The target is a YfiR family protein from Sphaerotilaceae.

Target sequence: MSAWLRLILFSTLLWGGDRVWAQAVPEYTMKATYLYNFMVFAQWPAPEPGEPLNLCVLGSDPFGSALDGLQGKPVNGRRLQVQRLRGYAGVRRCHLLFIAEGEIPNLSLIHSALGEAPVLTVADTPAPGLGIVLAVEGKRLVFDVSLSRVKRSGVELSSKVLQLARSTQ

Starting minibinder: MTKEERMKEIVKELIKILEEIGEEDEDVDYAIVYLEMYLMLPVLGNAGFAISYMEPKFKDPRIRELLKEFKKLYKELEEEE

Structure prediction before any mutation:
């Protein structure tokens, strides 16, 4: 048995043993960075200067401490405030609403709760009716934008962010 | 040259060094993603993300010297906001 086999056994017990990029850099740390940039480069109607910008998570929070690092960050003269929602109450107060995988089956109910509120919806599980969908493509984090959904919500995304999307439809 | 312009120059130089090291190192790959995000969207928050990721992970003296200058400029701009 070579030293290579001993290294693999030890590595698989501790770290998995291969170059799994999500394990070396938490996937959700990268996704949190993207959510921050979506908020920096978005505009909501009827701006309220000095009021917090609410980054909400609906469902089981996959970010954990990665979102805590965003708490209080400046965004265009406002402060980012992380909100972890336990139910649909309060979704209308969100500026960005991240919809966790477990809530995707409830998307029609979520849209009903949102009504006409100008909320940018984001998920990392594909489904119809989302503003932005994050995905992993090889070693890179990518995102798709539904321009019709974002426009219908009343939120405007800067062309600087749209240029970075894998697709805009 | 402005502080923002110097910060972009530093990021481009960091990417060049990282590409030389680029031997299927996952820390290198993610560092480049953060640095490229700053070049595309040059907001201070993205500079902060790059610093936080890279500082504990890289020992190369060229990288450490550039990060030291980048962090200094970052802190100066943060204080101006």
């Amino acid at each position: 048995m070579s030293a290579w086999l001993r290294l693999i056994l030890f590595s698989t017990l501790l770290w998995g043993g291969d170059r799994v990029w999500a394990q070396a850099v938490p996937e959700y740390t990268m996704k949190a960075t993207y959510l921050y940039n979506f908020m920096v480069f978005a505009q909501w109607p009827a701006p309220e200067p000095g009021e917090p910008l609410n980054l909400c998570v609906l469902g089981s929070d996959p970010f954990g401490s990665a979102l805590d690092g965003l708490q209080g960050k400046p965004v265009n003269g406002r402060r980012l405030q992380v909100q972890r929602l336990r139910g649909y109450a309060g979704v209308r107060r969100c500026h960005l609403l991240f919809i966790a995988e477990g809530e995707i089956p409830n998307l029609s109910l979520i849209h009903s709760a949102l009504g006409e509120a100008p909320v940018l919806t984001v998920a990392d599980t594909p489904a119809p009716g989302l503003g932005i969908v994050l995905a992993v493509e090889g070693k890179r984090l990518v995102f798709d934008v539904s321009l019709s959904r974002v426009k219908r919500s009343g939120v405007e995304l800067s062309s600087k962010v749209l240029q970075l999307a894998r697709s805009t439809q | 040259m402005t502080k923002e312009e110097r910060m972009k120059e530093i990021v481009k130089e960091l990417i060049k060094i990282l590409e030389e090291i680029g031997e299927e190192d996952e820390d290198v790959d993610y560092a480049i993603v953060y640095l490229e995000m700053y070049l595309m969207l040059p907001v201070l928050g993205n500079a902060g993300f790059a610093i936080s990721y890279m500082e504990p992970k890289f020992k190369d003296p060229r990288i450490r010297e550039l990060l030291k200058e980048f962090k200094k400029l970052y802190k100066e701009l943060e204080e101006e906001e």

Every structure described here, and every gain, loss or tie, is computed rather than measured.

The first mutant is Y30W, in binder helix 2, where the tyrosine rests against target M30. The modelled interaction is essentially unchanged, and the starting design stays. The larger ring also reaches target P26 and E27, but binder E36 loses its salt bridge to target R140, which may cancel the gain.

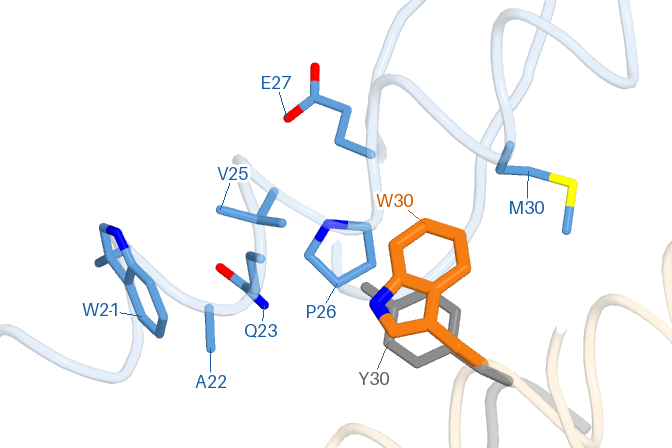
Y30W near target P26, E27 and M30, with the old side chain gray, the new one orange and target residues blue. Throughout, dashed lines are the polar contacts of just the one model drawn; some don't hold up in repeat predictions, and the text doesn't count them.

E26D+D29E exchanges two acids in helix 2. Binder E26 has no lasting contact, while D29 forms a salt bridge with target K139. The mutant comes out ahead in the prediction and becomes the best design so far. The binder shifts, both acids pair with K139, and E29 also lies against it. Better charge pairing is a plausible cause, though this mutant cannot separate the two substitutions.

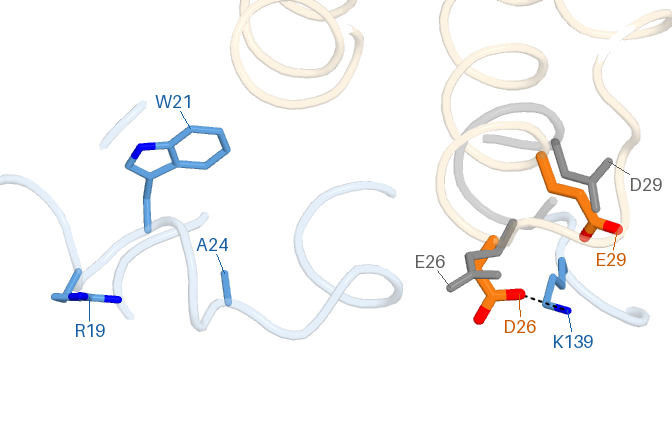
E26D+D29E with target R19, W21, A24 and K139.

Y34L replaces a helix 2 tyrosine that leans on target M30. The modelled interaction gets much weaker. The model finds no reliable placement for the binder, suggesting that leucine, though hydrophobic, cannot stand in for the long, flat tyrosine beside the methionine.

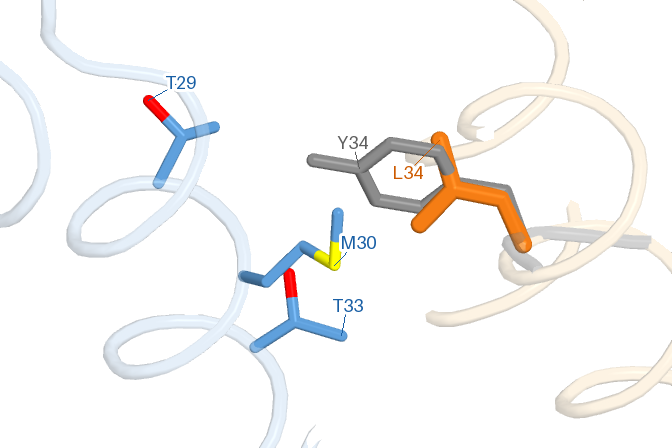
Y34L overlaid on the earlier pose, with target T29, M30 and T33.

P56L changes a helix 3 proline that has no persistent contact with the target. It scores far below the best design so far, and its docking is uncertain. The contacts do not explain this, although the proline may help set the shape of the helix.

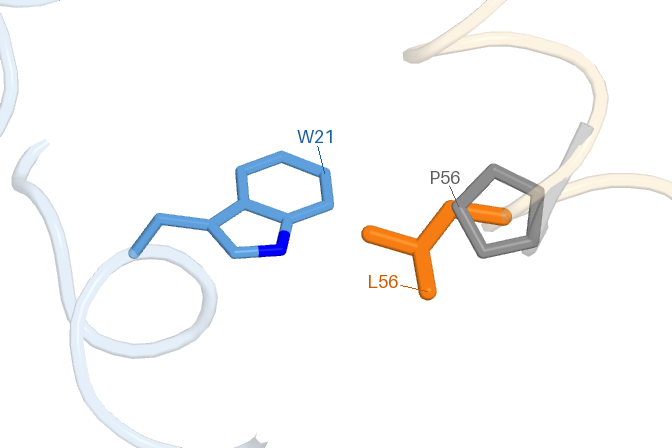
P56L overlaid on the earlier pose, with target W21.

V43T alters a binder loop valine that sits against target F41. The mutant falls far behind in the prediction, with no dependable binding geometry. Threonine is about the size of valine, so the likely cost is a polar hydroxyl where the phenyl ring favors a methyl group.

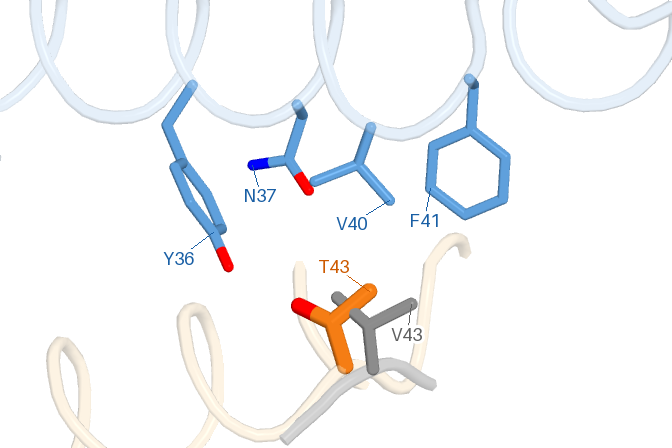
V43T with target Y36, N37, V40 and F41.

In the same loop, L41Y replaces a leucine nestled among target N37, F41, K160 and L164. By the model, this mutant is much less likely to bind. No clear complex emerges, perhaps because the rigid, longer tyrosine does not fit the space that holds leucine.

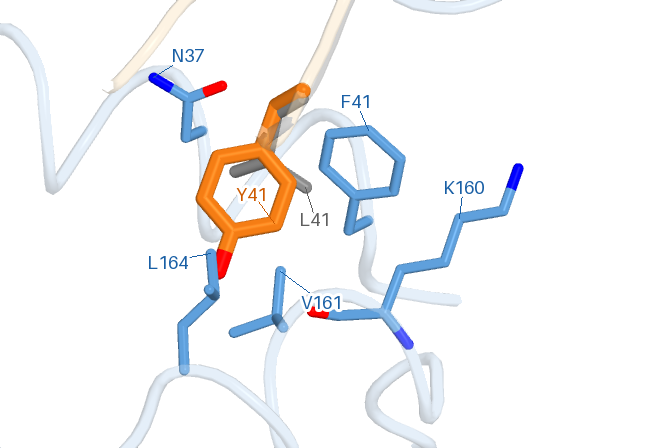
L41Y overlaid on the earlier pose, with target N37, F41, K160 and L164.

Y30G+Y34L changes two helix 2 tyrosines, both touching target M30, with Y30 also meeting target P26. The modelled interaction weakens sharply, and the binder has no well-defined position. Glycine removes a packing surface and tends to loosen helices, but Y34L alone already causes a large drop, so the share due to Y30G is unknown.

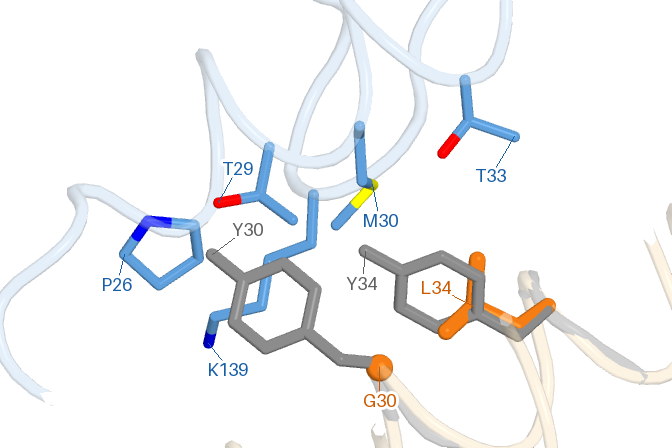
Y30G+Y34L overlaid on the earlier pose, with target P26, M30 and T33.

Y30F removes only the hydroxyl from the binder ring that lies on target P26 and M30. It scores below the best design so far. Phenylalanine keeps both contacts, so packing does not explain the loss; the hydroxyl may supply a useful polar interaction.

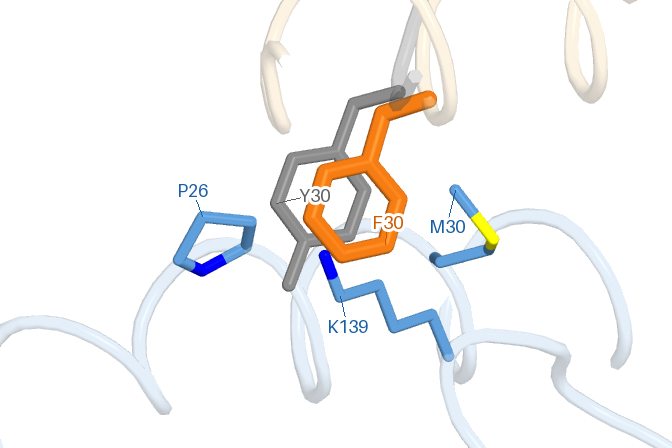
Y30F with target P26, M30 and K139.

S52Y puts an aromatic ring in helix 3, at a serine with no regular target partner. The mutant comes out far behind in the prediction and cannot be placed with confidence. The position may have little tolerance for bulk.

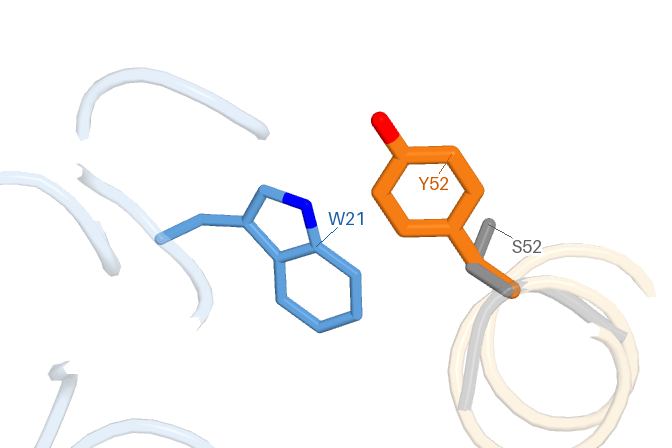
S52Y overlaid on the earlier pose, with target W21.

S52E replaces the same uninvolved serine with an acid. The modelled interaction gets stronger, and S52E is carried forward with E26D+D29E. The glutamate only grazes target K73, so the benefit may come from loose attraction between opposite charges.

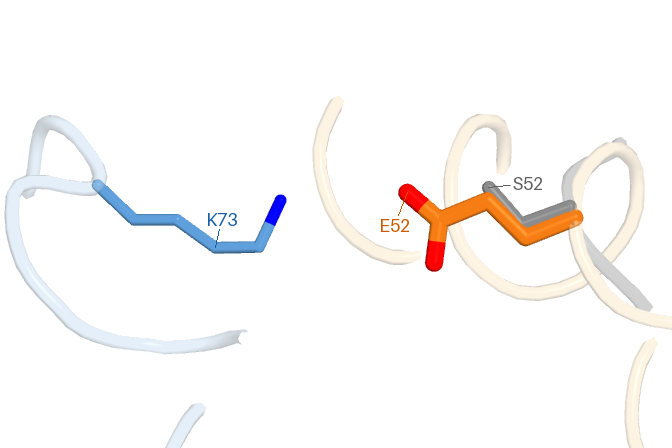
S52E with target K73.

Y34L is now made in the design carrying E52, again replacing the binder ring on target M30. It scores far below the best design so far. The leucine loses M30 and merely brushes target T33, which supports the idea that this position needs the reach of tyrosine.

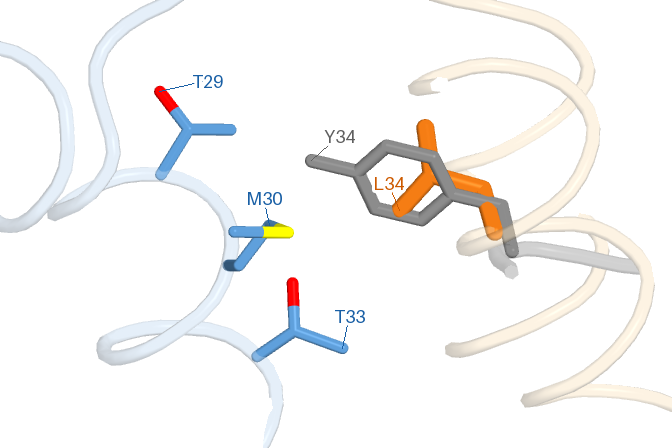
Y34L with target T29, M30 and T33.

E29D+E52N shortens the binder acid that lies along and pairs with target K139, and neutralizes the one near target K73. The model rates binding much less likely. D29 keeps the salt bridge but loses the packing, and N52 has no stable contact, although binder Y34 gains target T33. Lost reach at 29, lost charge at 52 or both could be responsible.

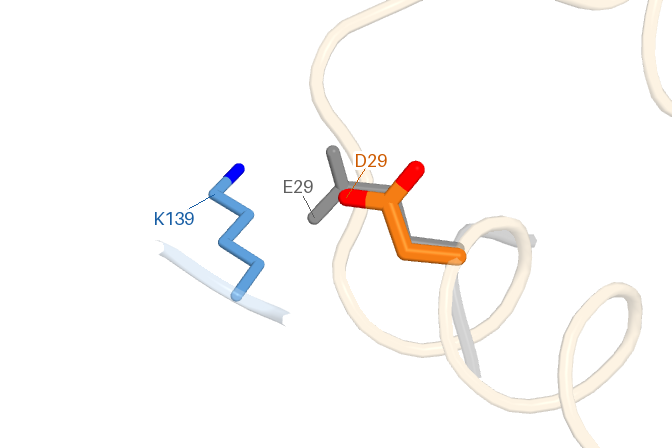
The E29D substitution with target K139.

L41Y is also repeated with E52 present, at the loop leucine surrounded by target N37, F41, K160 and L164. The modelled interaction again gets much weaker, and the docking is unresolved. Poor fit of the ring remains the likely reason.

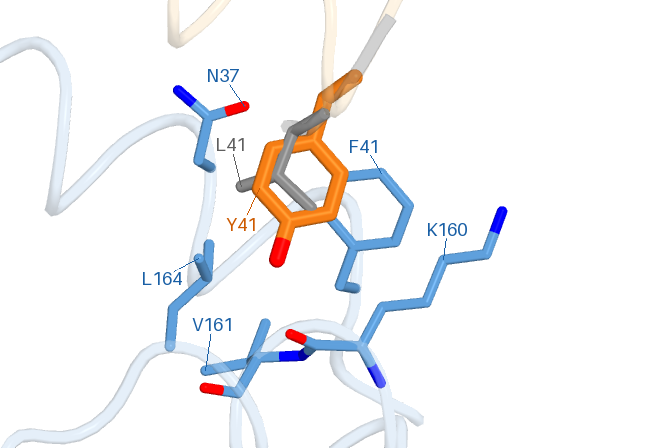
L41Y with target N37, F41, K160, V161 and L164.

D26E restores the starting residue where the binder aspartate touches target K139 and forms a salt bridge with it. The mutant comes out behind in the prediction. Glutamate has the same charge but holds no contact, suggesting that the shorter side chain places its carboxylate better. This isolates a contribution from D26, which stays.

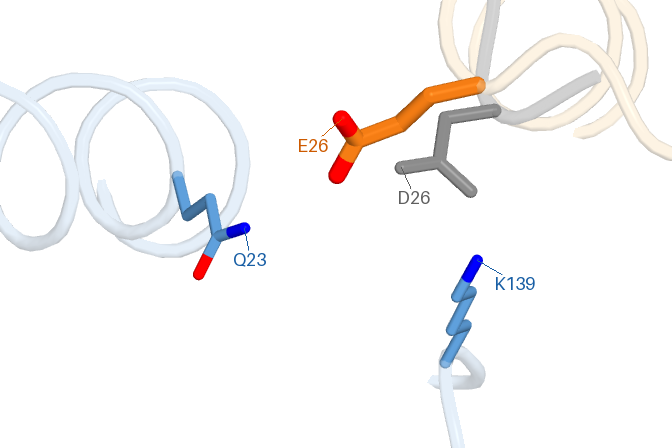
D26E with target Q23 and K139.

V33Y+Y34L changes neighboring helix 2 residues that both contact target M30. The pair scores below the best design so far. Binder Y33 meets target M30 and Y34, while L34 only skims target T33. Binder Y30 gains target T29, and D26 loses its salt bridge to target K139. The drop is smaller than for Y34L alone, so the new ring may replace some of the lost packing.

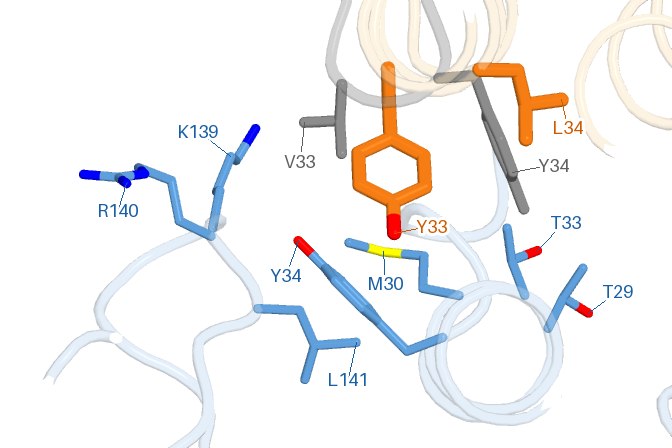
V33Y+Y34L with target T29, M30, T33, Y34 and K139.

E52W exchanges the helix 3 glutamate that lightly touches target K73 for tryptophan. By the model, the mutant is far less likely to bind, and it has no trustworthy placement. As with tyrosine here, a large ring seems poorly tolerated, and the negative charge is gone too.

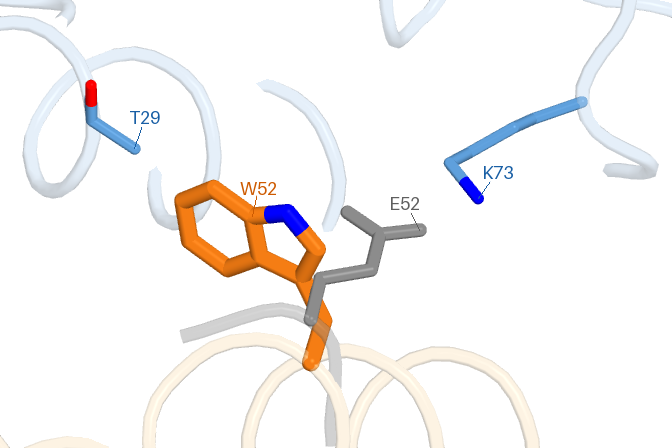
E52W with target T29 and K73.

Y30Q puts a flexible amide in place of the binder ring, which now contacts target P26, M30 and K139. The modelled interaction gets much weaker, with no convincing arrangement of the complex. Since tryptophan ties and phenylalanine costs less, an aromatic surface appears to be the main need here.

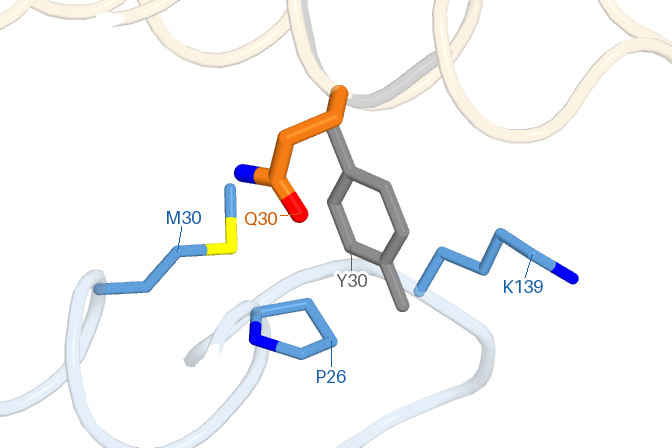
Y30Q overlaid on the earlier pose, with target P26, M30 and K139.

V33Q places a longer, polar side chain at the helix 2 valine that touches target M30. It comes out far ahead in the prediction and is kept. Glutamine retains M30, lies against target R140 and hydrogen bonds to the backbone of target K139 and L141. Binder Y30 gains target E27, while E29 loses its salt bridge to K139. The amide probably satisfies backbone groups that valine cannot, outweighing that loss.

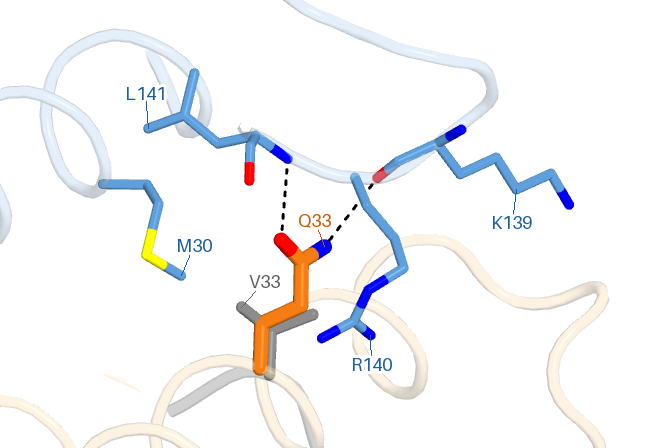
V33Q with target M30, K139, R140 and L141.

The best design overall carries E26D+D29E+V33Q+S52E. It scores far above the start, and its interface is predicted with confidence.

Final sequence: MTKEERMKEIVKELIKILEEIGEEDDDVEYAIQYLEMYLMLPVLGNAGFAIEYMEPKFKDPRIRELLKEFKKLYKELEEEE

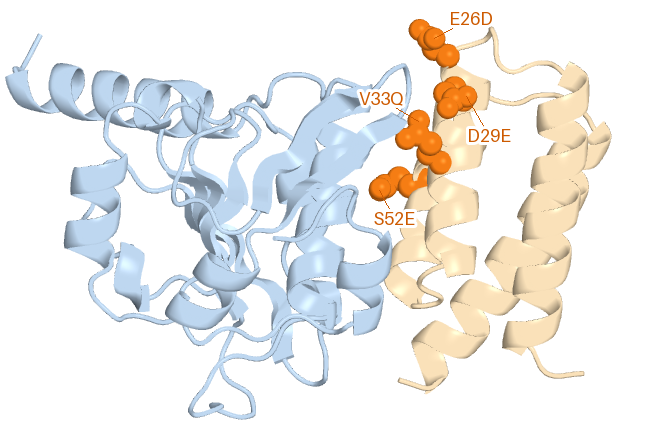
The final complex, with the target pale blue, the binder pale orange and the side chains that differ from the start as orange spheres.

Against this target, the predictions favor a helix that gathers binder Y30, Q33 and Y34 around target M30, combining packing with hydrogen bonds to the target backbone. In the final model, Y30 bonds to the backbone of target E27, Y34 to that of M30, and Q33 to that of K139 and L141. Position 30 does best with an aromatic ring bearing a polar group, position 33 with glutamine, and position 34 with tyrosine over leucine.

In the binder loop, the predictions favor aliphatic L41 and V43 against target F41. Other binder contacts persist but are untested by substitution: E36 pairs with target R140, M37 rests on target Y34, M40 meets target L164, N46 hydrogen bonds to target N37, and F49 sits among target T33, Y36, L70 and K73.

Acids near target K139 and K73 are also favored, as binder D26, E29 and E52, although only E29 remains among the steady contacts of the final model. The predictions argue against bulky rings at binder positions 41 and 52, a hydroxyl at 43, leucine in place of P56, and loss of the aromatic ring at 30 or 34.